# Fitting a nanobody to a DUF6922 protein, mutation by mutation

A protein surface that mixes aromatic rings with acids and amides makes conflicting demands on a binder. The rings favor nonpolar company, while the polar groups give up their water reluctantly unless a hydrogen bond replaces it. That is the problem posed by this largely helical site on a DUF6922 domain-containing protein from Bacteroidota.

Target sequence, possibly one domain of the protein: MFWDQRYNEMDWVSGYRSIIARVIERGNADDWQEMLRFYGQSKIINALLHEIKYLPDFAIEDACNYFNLRKEDLLCYTRKQSRREHWI

Starting binder, a 120-residue nanobody (VHH): QVQLQESGGGLVQAGGSLRLSCAASGSTFLISHMGWYRQAPGKEREQVAGIFPDGRTNYADSVKGRFTISRDNDTVYLQMNSLKPEDTAVYYCAAKSFIPGGGGRTYDYWGQGTQVTVSS

Residues are numbered sequentially along each chain, not by an antibody scheme. All structures here are computer models, and their effects on binding are predicted, not measured.

A script chooses the mutations, which fall in the nanobody's binding loops, CDR1 to CDR3. Each mutant is built on the current lead, the best design so far, and compared with it. The first lead is the starting design, which the modelling cannot place on the target with confidence.

## F98R

What happens when a CDR3 phenylalanine becomes a positively charged arginine?

Prediction: The modelled interaction gets weaker. Neither version has a dependable placement, so no particular contact can be blamed, and F98 stays.

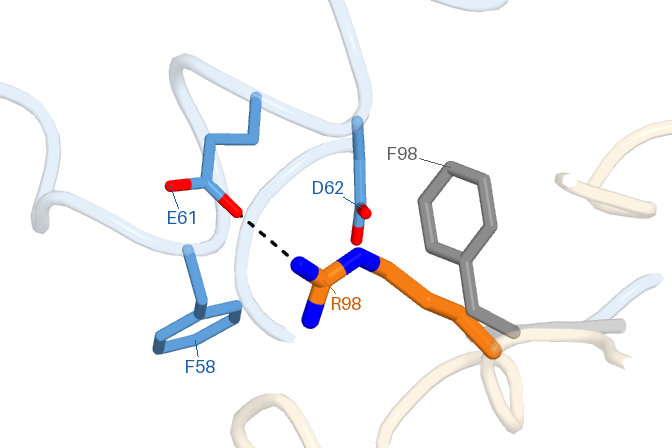
F98R near target F58, E61 and D62, with the old binder overlaid on the new pose (old side chain gray, new one orange, target residues blue). Only one of the repeated predictions is pictured each time, with dashes for its possible hydrogen bonds; the text goes by what most predictions agree on, which may be fewer bonds.

## T106A

Does it matter if T106 in CDR3 is trimmed to alanine?

Prediction: Predicted affinity is about the same. The hydroxyl is gone, but the binding mode remains uncertain, and the mutation is not kept.

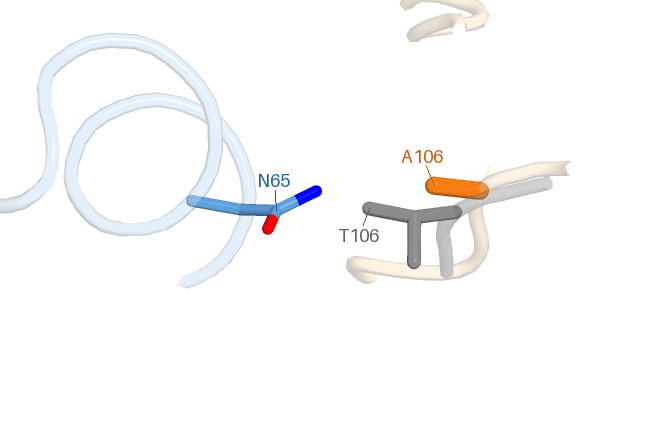
T106A with target N65.

## G103S

How does serine fare within CDR3's run of glycines?

Prediction: The calculation is essentially indifferent. Serine generally restricts a backbone more than glycine does, but no reliable pose emerges. The lead keeps G103.

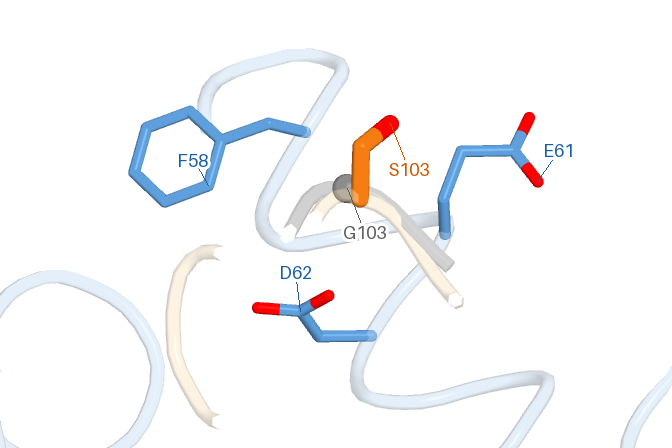
G103S with target F58, E61 and D62.

## R105H

What if CDR3's R105 becomes a shorter, mostly neutral histidine?

Prediction: The modelled interaction hardly changes. With the nanobody's position still unresolved, this says little about the role of the charge. R105 remains.

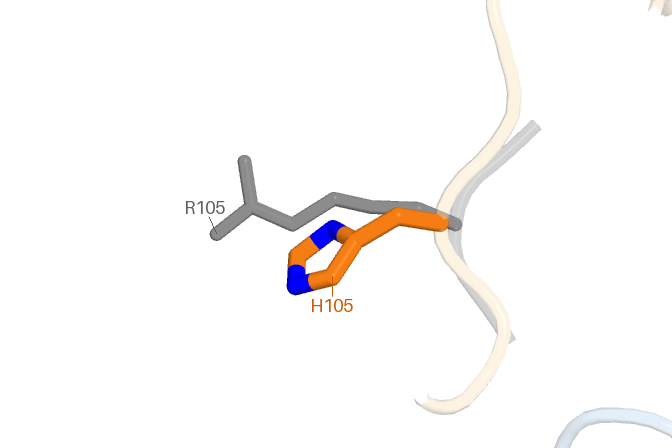
R105H, with no target residue close enough to draw.

## I99H

And histidine in place of the hydrophobic I99, also in CDR3?

Prediction: There is no appreciable shift in predicted affinity. The more polar side chain leaves the pose in doubt, and the starting design still leads.

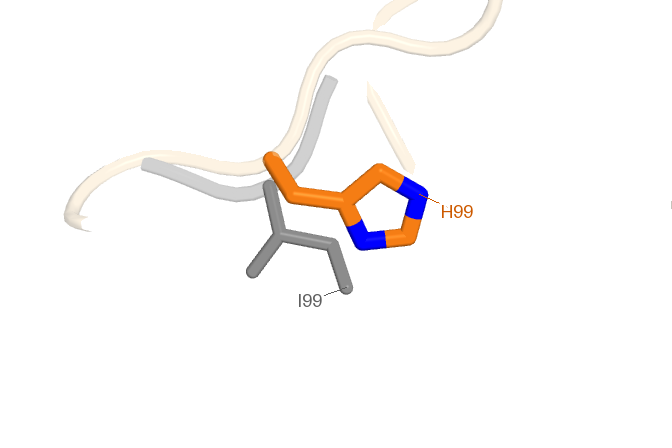
I99H, with no target residue near enough to appear.

## D54M

What comes of exchanging a CDR2 aspartate for methionine?

Prediction: The calculation disfavors it. A short acid becomes a long nonpolar chain, but there is no trustworthy interface from which to read a cause. The mutation is dropped.

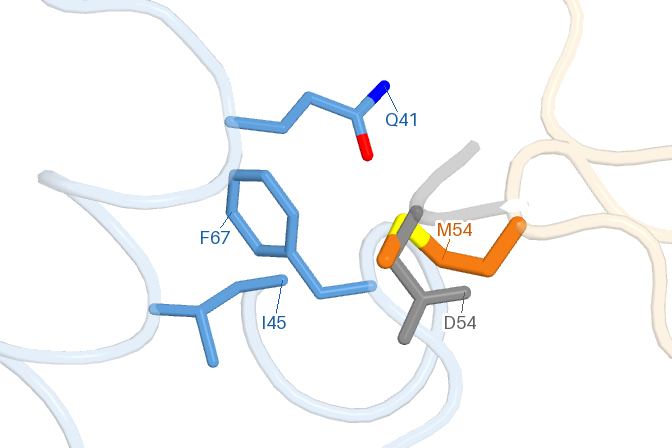
D54M with target Q41, I45 and F67.

## P53V

What does valine do in place of the proline next door in CDR2?

Prediction: The modelled interaction gets stronger, and a confident pose appears. V53 packs against target Q41, Y66 and F67, and its backbone hydrogen-bonds to Q41.

Valine offers a compact hydrophobic surface to the aromatic rings. It also has the backbone NH that proline lacks and lets the loop adopt other shapes, either of which may help. This mutant becomes the current lead.

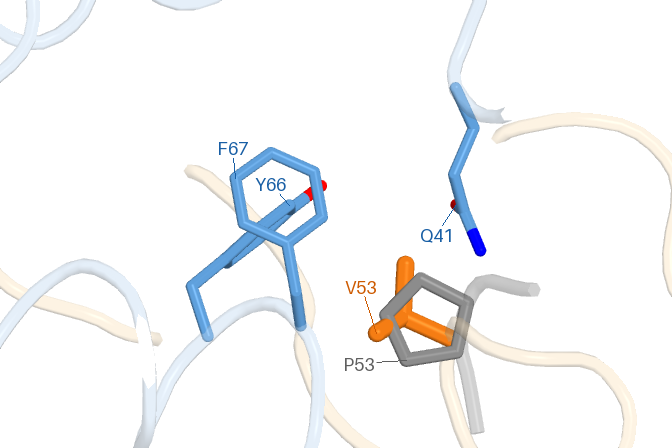
P53V with target Q41, Y66 and F67.

## G101K

How does the interface respond when G101 in CDR3 gains a lysine side chain?

Prediction: Predicted affinity is higher. Glycine offered only a backbone hydrogen bond to target D62. K101 keeps it, packs along target R26 and F58, and hydrogen-bonds to the backbone of R26.

Lysine plausibly fits because its slender hydrocarbon stem can lie against neighbors while its tip reaches a carbonyl. Elsewhere, binder L30 gains contact with target A29, while binder G103 loses its backbone bond to D62. G101K is carried forward.

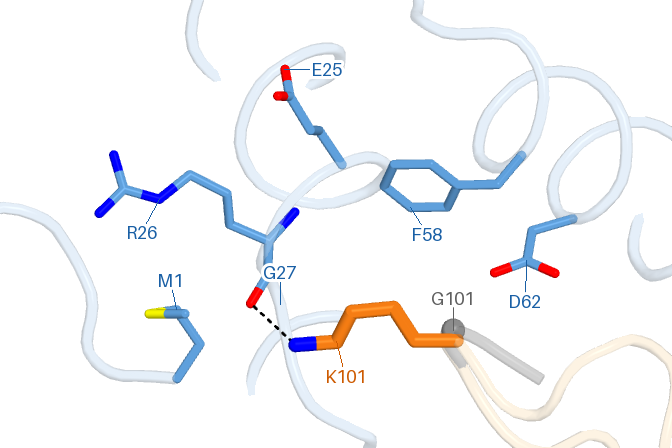
G101K with target M1, E25, R26, G27, F58 and D62.

## K101W

What about tryptophan at that same CDR3 position?

Prediction: The modelled interaction gets much weaker, and the pose is no longer reliable. A broad, rigid ring probably cannot follow lysine's path past target R26 and F58 or reproduce its bond to the R26 backbone. Lysine's advantage over glycine therefore seems to be more than size, and K101 stays.

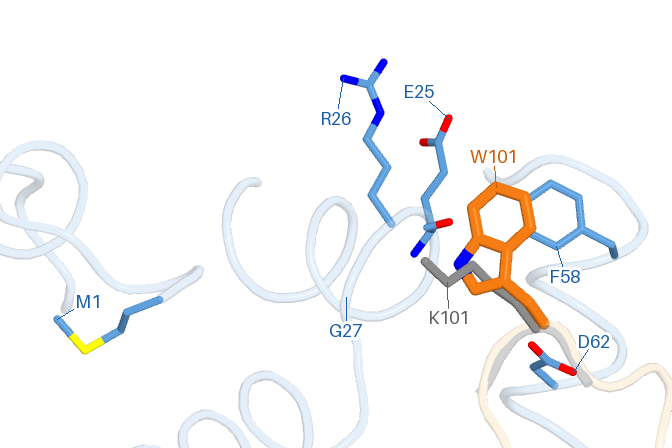
K101W with target M1, E25, R26, G27, F58 and D62.

## S32F

What follows when the small S32 in CDR1 becomes phenylalanine?

Prediction: Predicted affinity is far lower. Serine sits against target Y66, whereas the mutant cannot be confidently placed at all. Pairing aromatic rings can be favorable, but only with room for both, and serine likely already fills the space. The lead retains S32.

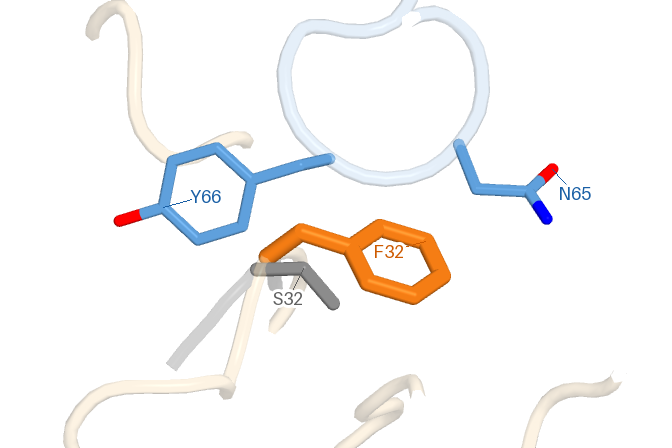
S32F with target N65 and Y66.

## D54N+R56V

What is the effect of removing an acid and a base from CDR2 together?

Prediction: The pair is strongly favored by the calculation. D54 only grazed target Q41, I45, F67 and N68, while R56 hydrogen-bonded to the N68 backbone. Now N54 packs against N68 and hydrogen-bonds to both its backbone and its side chain, and V56 scarcely reaches it.

Asparagine can donate hydrogen bonds as well as accept them, which may suit N68 better than aspartate does. Neither mutation is tested alone, however, so the credit belongs to the pair. Both enter the lead.

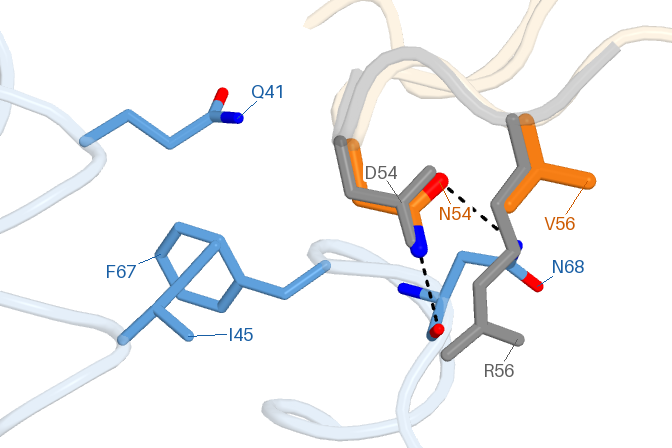
D54N+R56V with target Q41, I45, F67 and N68.

## F98L

How does leucine compare with phenylalanine at position 98 of CDR3?

Prediction: The calculation favors leucine. F98 packed against target W32, D62 and Y66, and L98 keeps those partners while adding N65. Along the loop, binder K101 packs against target R26, and the backbones of G102 and G103 gain hydrogen bonds to D62.

A smaller side chain that is still hydrophobic may let CDR3 settle closer. That reading fits arginine's earlier setback, although that mutant had no reliable pose. F98L is kept.

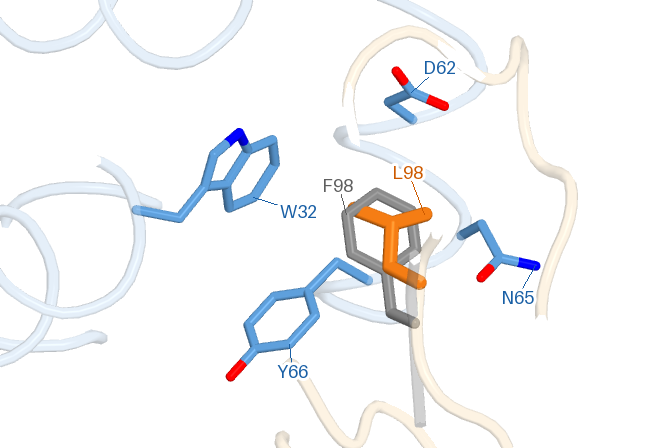
F98L with target W32, D62, N65 and Y66.

## G103D

What does a negative charge do at G103 in CDR3?

Prediction: Predicted affinity is roughly unchanged. D103 preserves glycine's backbone hydrogen bond to target D62 and adds packing against F58. The extra contact brings no net benefit, perhaps because any side chain here costs some loop flexibility. Glycine stays.

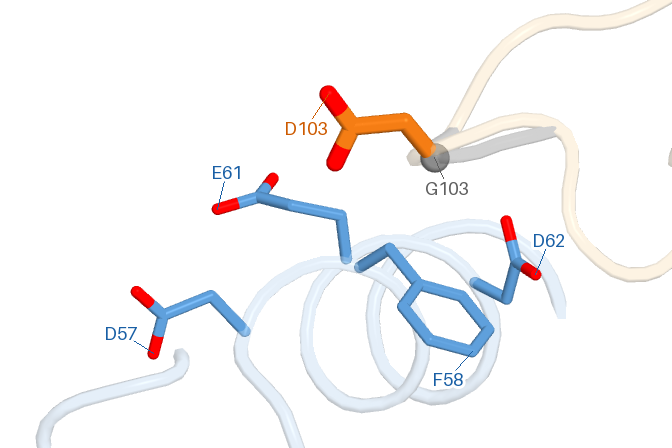
G103D with target D57, F58, E61 and D62.

## G103R

And a positive charge at the same spot?

Prediction: The modelled interaction is weaker. Like aspartate, R103 keeps the backbone bond to target D62 and packs against F58, so the contacts do not explain the difference. Arginine might seem a natural match for this acidic region, but it forms no salt bridge in the model. The lead is unchanged.

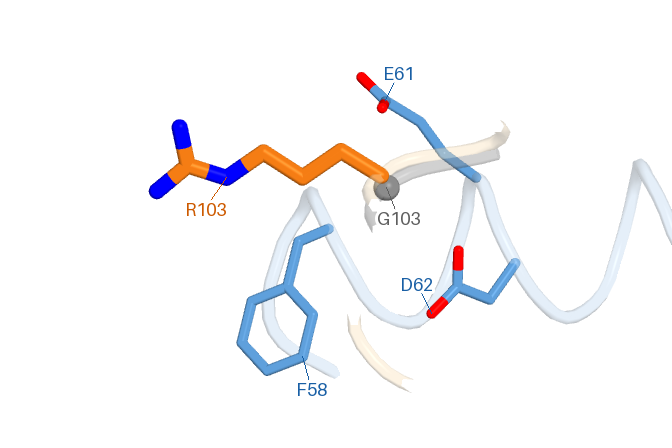
G103R with target F58, E61 and D62.

## G102K

What happens with lysine at the neighboring CDR3 glycine?

Prediction: The mutant is about level with the current lead in predicted affinity. G102 hydrogen-bonded to target D62 through its backbone, whereas K102 only brushes that residue. Binder N54 also loses its bond to the backbone of target N68. The contacts do not reveal why these losses cost so little, and the mutation is left behind.

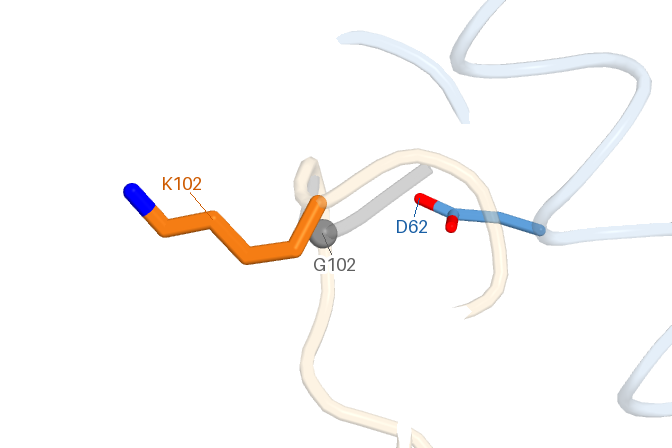
G102K with target D62.

## V53I

Does an extra methylene at position 53 in CDR2 make a difference?

Prediction: The modelled interaction is much the same. Isoleucine still packs against target Y66 and F67, but gives up valine's packing and backbone bond with Q41. Binder G104 also loses its backbone bond to target N65.

Since both branched residues do similarly well, covering the aromatic rings may matter more than bonding to Q41. V53 is retained.

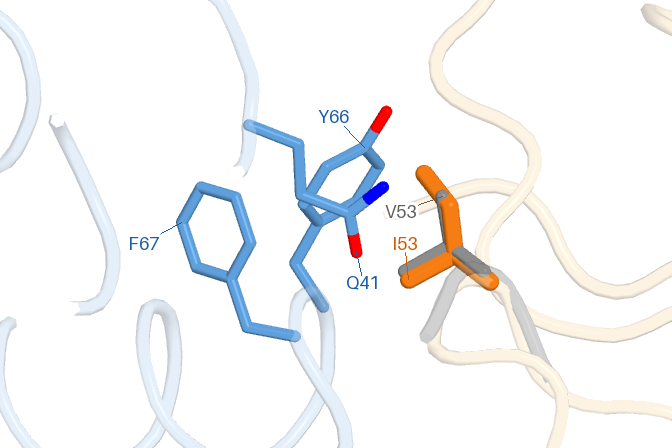
V53I with target Q41, Y66 and F67.

## L30F

What if CDR1's L30 is enlarged to phenylalanine?

Prediction: Predicted affinity is much lower. F30 touches the same target residues as leucine, A29, W32 and Y66, but its surroundings change. Binder F29 gains packing against target W32, Q33 and L36 while losing its backbone bond to Q33. Binder T28 loses contact with target D30, and binder N54 loses its bond to the target N68 backbone.

The larger ring seems to push CDR1 out of position, with effects reaching CDR2, and the added packing does not compensate. L30 stays.

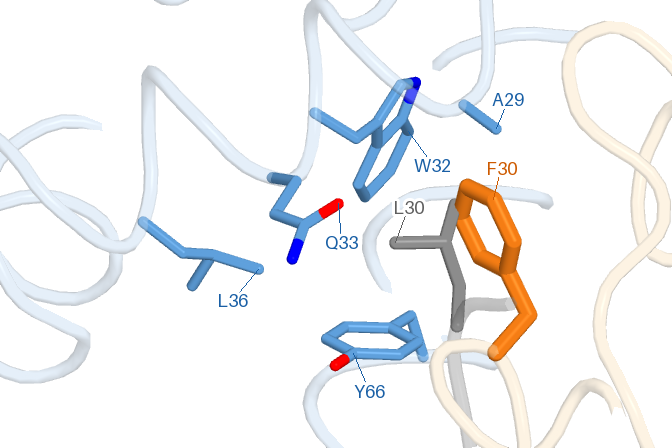
L30F with target A29, W32, Q33, L36 and Y66.

## F52L

How does a phenylalanine-to-leucine swap play out in CDR2?

Prediction: It is disfavored by the calculation. Both residues pack against target N68, but with leucine, binder V53 loses contact with target F67, and N54 loses its hydrogen bonds to the backbone and side chain of N68. The ring may act as a brace that holds its neighbors in place, so F52 is kept.

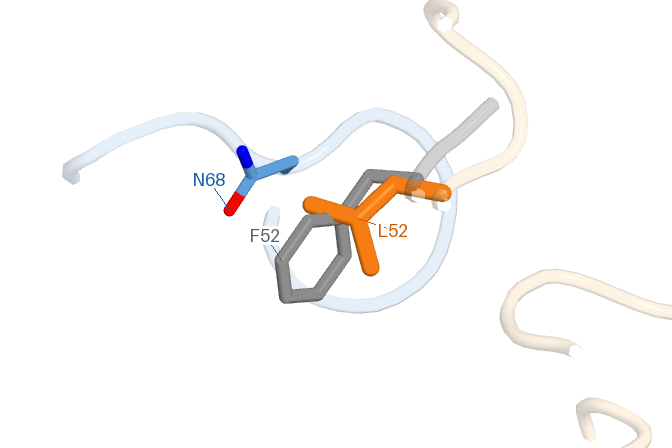
F52L with target N68.

## The resulting design

The best design overall carries P53V+D54N+R56V+F98L+G101K. Its predicted affinity is far higher than that of the starting nanobody, and its interface is modelled with confidence.

Final sequence: QVQLQESGGGLVQAGGSLRLSCAASGSTFLISHMGWYRQAPGKEREQVAGIFVNGVTNYADSVKGRFTISRDNDTVYLQMNSLKPEDTAVYYCAAKSLIPKGGGRTYDYWGQGTQVTVSS

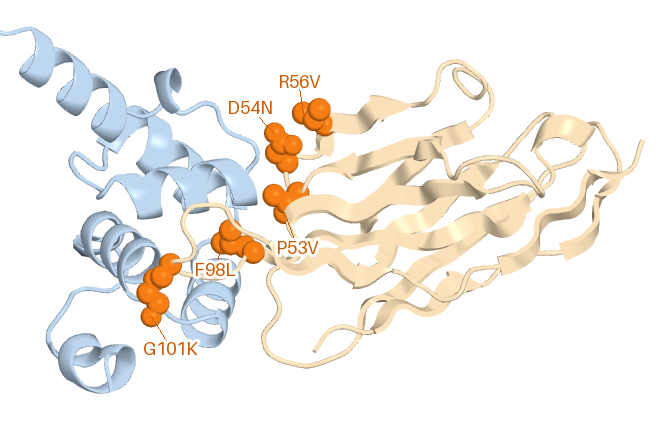
The whole final complex, with the target pale blue, the binder pale orange and side chains that differ from the start shown as orange spheres.

## What this target wants from a binder

Around target W32 and Y66, the predictions favor modestly sized side chains. Binder L30 and L98 contact both rings, and the small S32 rests against Y66. Phenylalanine is disfavored at all three positions. Binder T28 and P100 extend the packing around target A29, and the F29 backbone bonds to Q33, though these positions were not varied.

In CDR2, the calculation prefers a branched hydrophobe at 53, valine or isoleucine, against target Y66 and F67. At target N68, it favors the aromatic F52 for packing and N54 for hydrogen bonding, the latter tested only together with V56.

In CDR3, the models favor a long, flexible lysine at 101 that reaches target R26 and F58. The backbone from K101 through G104 hydrogen-bonds to target D62, with G104 also reaching N65. None of the side chains tried at 102 or 103 improves on glycine.

Beyond crowding W32 and Y66, the predictions argue against proline at 53, tryptophan at 101, leucine at 52 and arginine at 103. On this surface they favor side chains that fit the available space while leaving neighboring hydrogen bonds intact.